A nanobody against a bacterial SCP2 domain-containing protein

Our target is a bacterial SCP2 domain-containing protein, with this sequence: MPATLSLVDYFSVALPNILRQRAQHATAAGVNIRFVVTGRGGGTWTLRLRPPSACVVQGAEWKADLIVSITVPQMRHMLAGTFDARRAIARGDIDLRGDVSLLKHVAFLLQAQNPAGQTAQAL

We start from this nanobody, 124 residues long: QVQLVESGGGLVQAGGSLTLSCVASGRTRFILANGWFRQAPGKEREFVAAITRIGGSTNYADSVKGRFTISRDDAKNTVYLQMNSLKPEETAVYYCAAGRDNPASPDPDDYDYWGQGTQVTVSS

The two are predicted to dock like this:
Amino acid sequence: MPATLSLVDYFSVALPNILRQRAQHATAAGVNIRFVVTGRGGGTWTLRLRPPSACVVQGAEWKADLIVSITVPQMRHMLAGTFDARRAIARGDIDLRGDVSLLKHVAFLLQAQNPAGQTAQAL
Amino acid sequence: QVQLVESGGGLVQAGGSLTLSCVASGRTRFILANGWFRQAPGKEREFVAAITRIGGSTNYADSVKGRFTISRDDAKNTVYLQMNSLKPEETAVYYCAAGRDNPASPDPDDYDYWGQGTQVTVSS
């Protein structure tokens, strides 16, 4: 799938649209999840997955229940559906802090991004 | 694991200056924030200053704002605390802290790694 979608566009456009389309699932988690994506083209975003609505906020002002720290190349692999978790952990390219059981919510959101063209088509 | 080692503590006269250093070693790739805390005898540990690795945002306790400066040298994995115009009540053990989240937090629970501390004594 195309790697042409920037991480900024994913977190600022694609992911908020996914959260709006899946609002009941997204708000039911009742948690905040932060992505800290290190390297050129990265950034810090906090997913607020709780009532009254789910959203993506740039930065780290909210407390997070899970912090996913990951390199830009590995984040792009996640979005492309080519992420190898065992290799990323072995290489030290990902760190998880907090309630790791929340990764199921991360997997759900990333599946919707896998085809960037499908996000546009679905609307 | 991450190890933090403070240095630069010592005896200084009131009004003087001192620079503390904190060197990190081990798996430092995802250290995203650094802090300084201090504890005087018989008192609770208190926040002094913090800095984020990404963006360089800083946070200072009101009591040190304008006199203390936190900075970071990524190439050396080192965090500094420049302390100017020191007061006798700032006598304490100063602790370096490092966290795996990216806020410049005053909350010690947001830090995952701690140094053993360095004594700063400010005489009248």

The site is a stretch of target strands and nearby loops, where charged residues such as R34, K63, D93, D95 and R97 mix with nonpolar ones such as V36, I67 and I94. The nanobody meets it with two loops, CDR1 and CDR3. Residues are numbered sequentially along each chain, and every mutation is in the binder. All structures and binding outcomes here come from computation, not from measurement.

We begin with F30->G in CDR1, and the variant is expected to be a far weaker binder. The phenylalanine rests against the target's T38, S69, I70 and D93 through D95. With glycine, the model finds no reliable placement for the nanobody, probably because so much packing is gone.

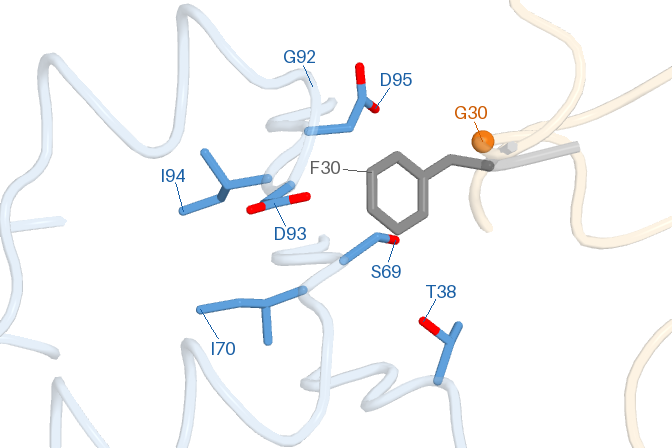
F30->G laid onto the earlier pose, with the old residue gray, the new one orange, and target residues including S69, I70 and I94 blue. Here and below, any dashes link polar atoms that lie close in one sampled model; the text counts only contacts that most of the models share.

Next is R100->K in CDR3, which makes the design far less likely to bind, by the model. The arginine forms a salt bridge with the target's D95 and lies against its R97, despite their like charges. Lysine keeps the charge but yields no convincing complex, so arginine's reach or flat tip may matter.

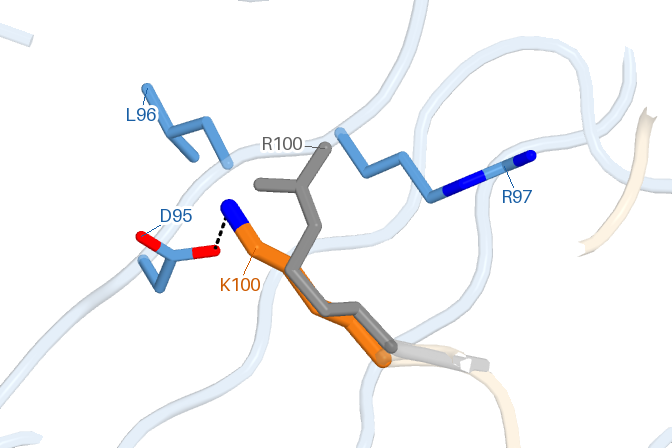
R100->K beside the target's D95, L96 and R97.

Now take R27->H with F30->Y, both in CDR1. We expect a much weaker binder. R27 only grazes the target's G92, whereas F30 packs extensively, and the variant has no dependable pose. Tyrosine's hydroxyl may fit poorly, but this step cannot separate the two mutations.

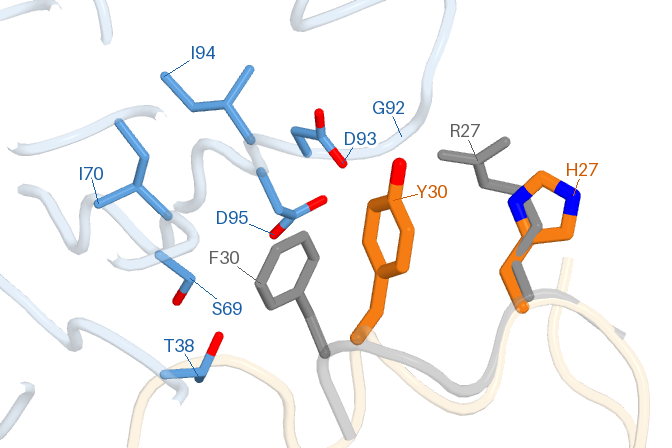
F30->Y and R27->H laid onto the earlier pose, near the target's S69, I70 and G92 through D95.

With D112->E in CDR3, the model finds binding far less likely. The aspartate sits against the target's R97 in a salt bridge. Glutamate has the same charge and one more methylene, yet the placement becomes uncertain, which suggests that this pairing depends on geometry.

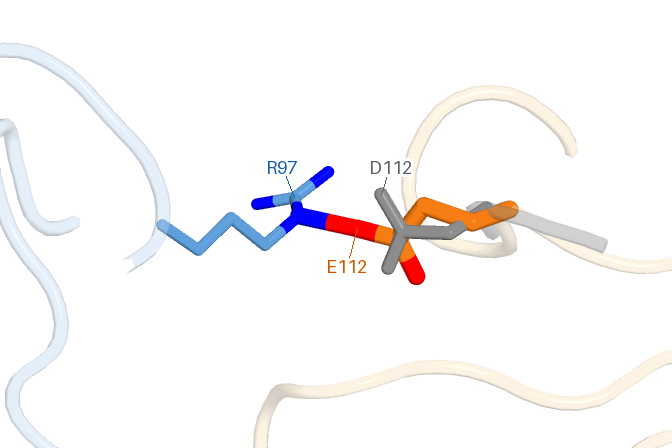
D112->E next to the target's R97.

Combining R29->S and F30->N in CDR1 gives what is expected to be a far weaker binder. R29 hydrogen-bonds to the backbone of the target's G92 and pairs with its D93. Small polar residues replace both that charge and the neighbouring ring, and either loss could explain why no clear pose emerges.

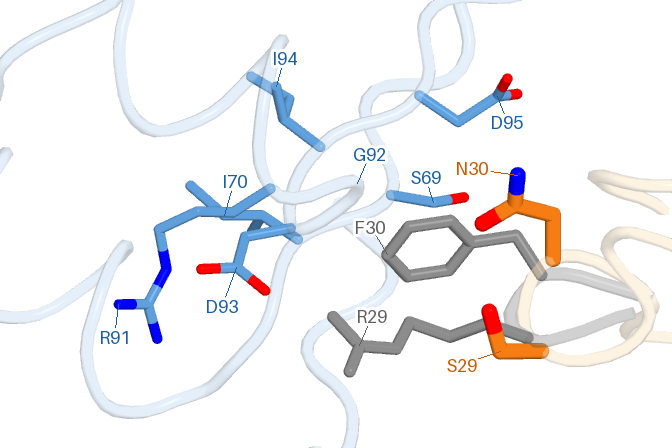
R29->S and F30->N laid onto the earlier pose, with the target's S69, I70 and R91 through D95.

Now we make R27->Y and P103->Y. This variant is expected to be a far stronger binder, and it becomes the running best. Position 27 just brushes the target's G92, as before. In CDR3, the proline hardly reaches the target's A60, while Y103 lies against A60, W62 and K63. Elsewhere, F30 trades the target's T38 and I70 for G92, and R100 and N102 gain packing on the target's D95 and V36, respectively. The contacts point toward the new ring at 103, though neither mutation is tested alone. Both carry forward.

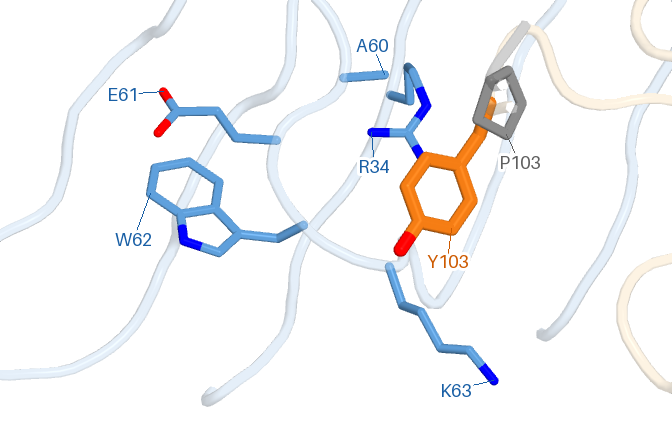
P103->Y with the target's R34 and A60 through K63.

On that background, R29->T leaves the nanobody much less likely to bind, by the model. Threonine is short and neutral, so it presumably cannot replace arginine's links to the target's G92 and D93. No trustworthy complex is predicted.

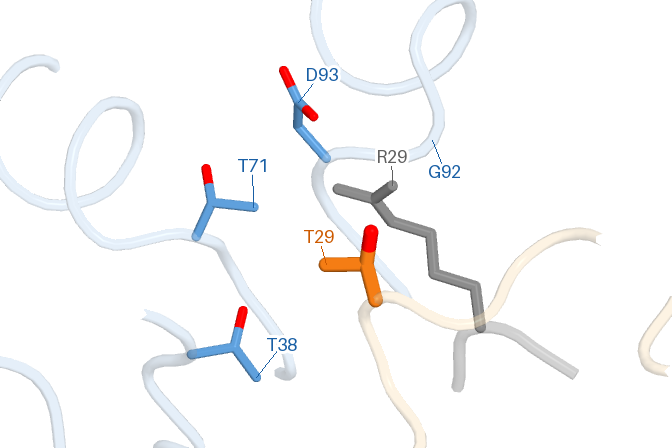
R29->T near the target's T71, G92 and D93.

The next step, R100->D, is expected to give a far weaker binder. An acid now replaces the partner of the target's acidic D95, and the pose is unresolved. Any attraction to the target's R97 apparently fails to compensate. Together with the lysine result, this suggests a need for arginine itself.

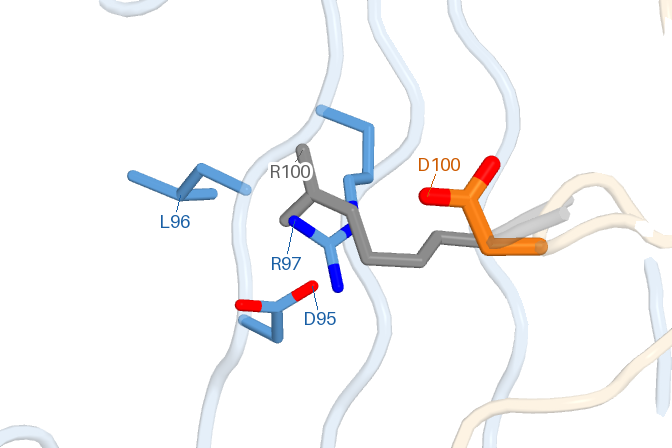
R100->D with the target's D95, L96 and R97.

Then come F30->S and N102->Y together, and by the model, binding is far less likely. Serine removes the CDR1 ring, while tyrosine replaces a CDR3 asparagine that touches the target's V36 and hydrogen-bonds to its T44. With two mutations and no reliable structure, we cannot divide the blame.

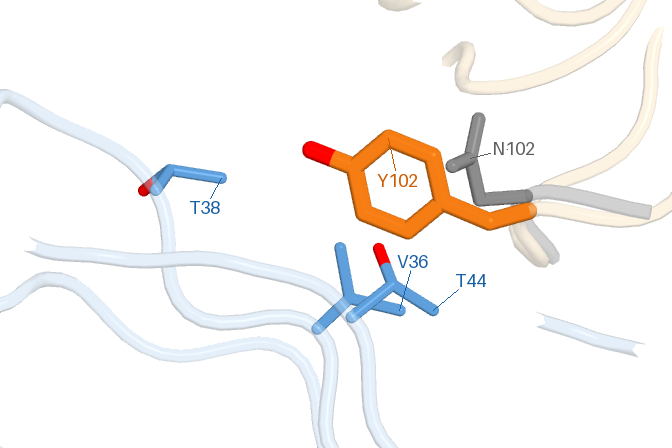
N102->Y laid onto the earlier pose, beside the target's V36, T38 and T44.

After D109->Q in CDR3, the design is about as likely to bind as before, by the model, and the running best stays. Both residues hydrogen-bond to the target's R97 through their own backbone, which probably explains why the swap matters little.

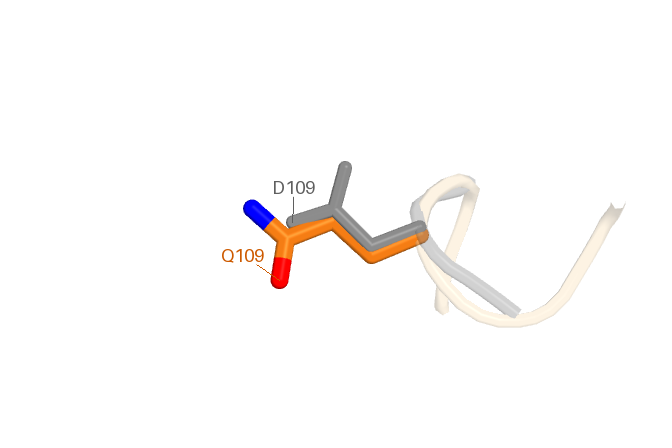
D109->Q, with no target residue close enough to be drawn.

For Y103->E, the expectation is a much weaker binder. Tyrosine covers the target's A60, W62 and K63, and with glutamate the model cannot settle on a pose. An acid could in principle pair with that lysine, but the loop seems to favor a ring's broad surface.

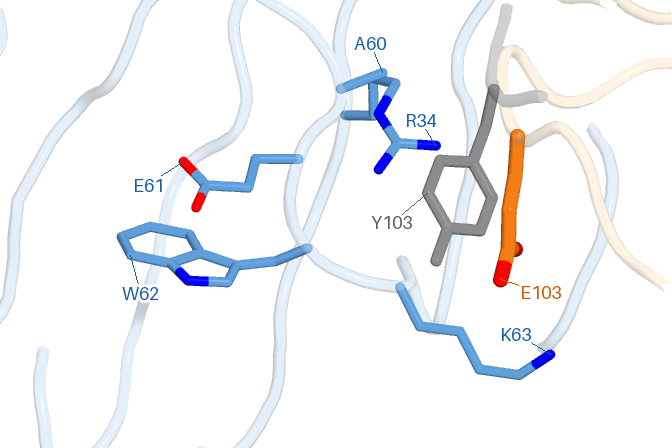
Y103->E near the target's R34, A60, W62 and K63.

Making R29->S with D107->S leaves the design far less likely to bind, by the model. R29 has a salt bridge to the target's D93, and D107, in CDR3, has one to its K63. Serine can form neither, and either loss might account for the uncertain placement.

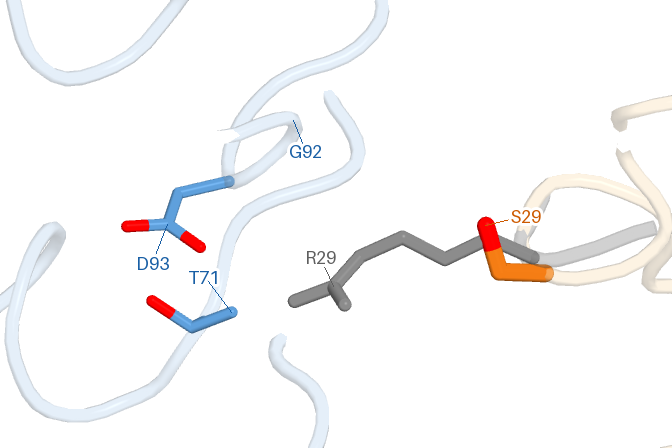
R29->S laid onto the earlier pose, near the target's T71, G92 and D93.

Pair Y103->F with D109->S, and we expect a binder of about the same strength, so neither is kept. Phenylalanine still contacts the target's A60 and K63, though not W62, and S109 keeps the backbone bond to the target's R97. R100 loses its packing against the target's D95. The tyrosine hydroxyl looks dispensable, at least in this combination.

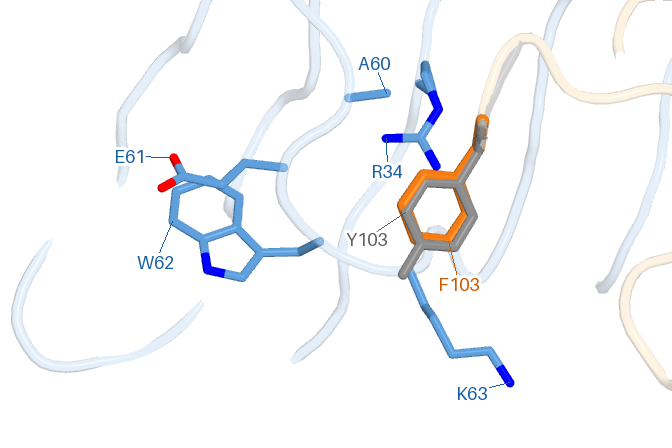
Y103->F with the target's R34 and A60 through K63.

With F30->W, the nanobody is expected to be a stronger binder, and this becomes the running best. Tryptophan keeps the packing against the target's S69 and D93 through D95, regains its T38 and I70, and hydrogen-bonds to the backbone of its G92. The larger ring probably fills this patch better, and its NH offers a donor that phenylalanine lacks.

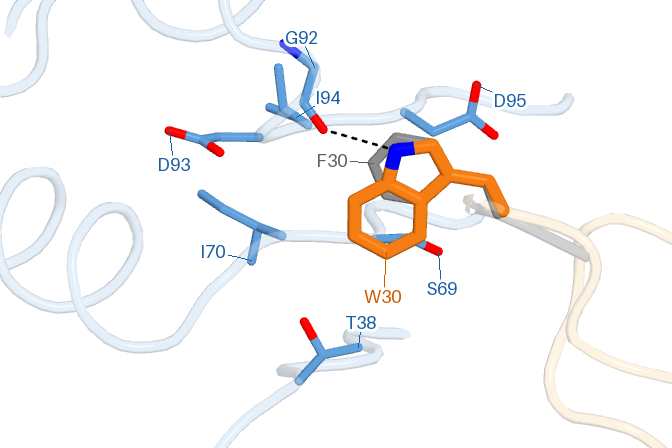
F30->W among the target's T38, S69, I70 and G92 through D95.

Next, R29->N with L32->Q in CDR1 makes binding far less likely, by the model. In the running best, R29 now only skims the target's T71 and G92, while L32 rests on its V36. The variant has no clear pose. Glutamine may suit that valine poorly, but the loss of arginine could also contribute.

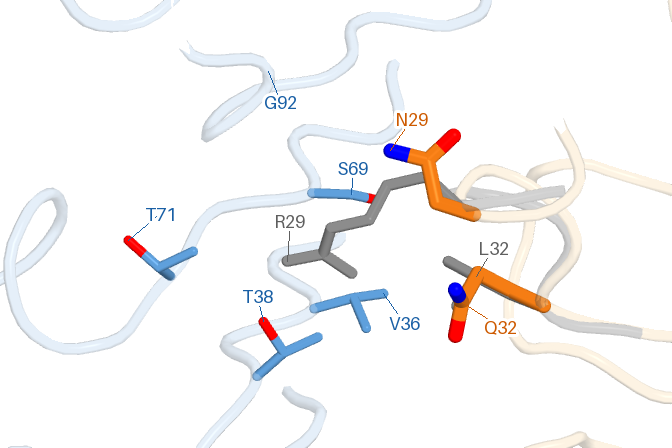
R29->N and L32->Q laid onto the earlier pose, with the target's V36, T71 and G92.

From D112->Y we expect a far weaker binder. Tyrosine still lies against the target's R97, but the salt bridge is gone, as are the backbone bonds from the binder's D109 and D110 to that arginine. R100 also loses packing on the target's D95. The aspartate may hold R97 in place for its other partners.

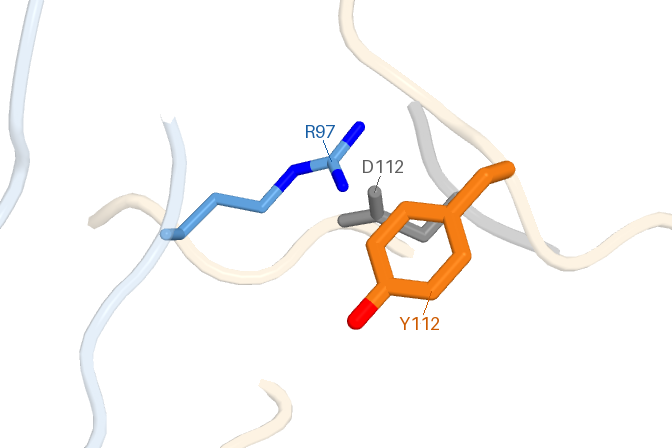
D112->Y beside the target's R97.

The overall best carries R27->Y, F30->W and P103->Y, is confidently placed by the model, and is expected to be a far stronger binder than the start. Here is its sequence: QVQLVESGGGLVQAGGSLTLSCVASGYTRWILANGWFRQAPGKEREFVAAITRIGGSTNYADSVKGRFTISRDDAKNTVYLQMNSLKPEETAVYYCAAGRDNYASPDPDDYDYWGQGTQVTVSS

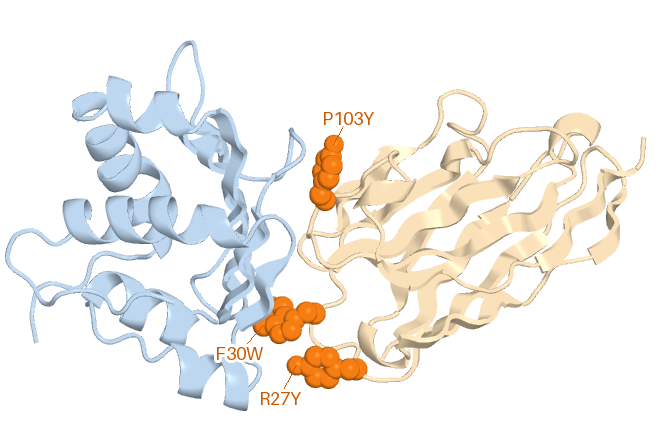
The final complex, target pale blue and binder pale orange, with the binder's Y27, W30 and Y103 side chains as orange spheres.

So what does this target want? The predictions favor two aromatic anchors in the binder: tryptophan at 30, against the patch around the target's I70 and I94, and tyrosine or phenylalanine at 103, against its A60 and K63. They also favor exact charge partners, with arginine at 100 for the target's D95 and aspartate at 112 for its R97. Arginine at 29 looks worth keeping, as do the binder's L32, N102 and D107, though those three change only alongside other mutations. Position 109, which binds through its backbone, accepts other polar side chains. The predictions warn against small residues at 30, an acid at 100 or 103, and even charge-preserving swaps at 100 and 112.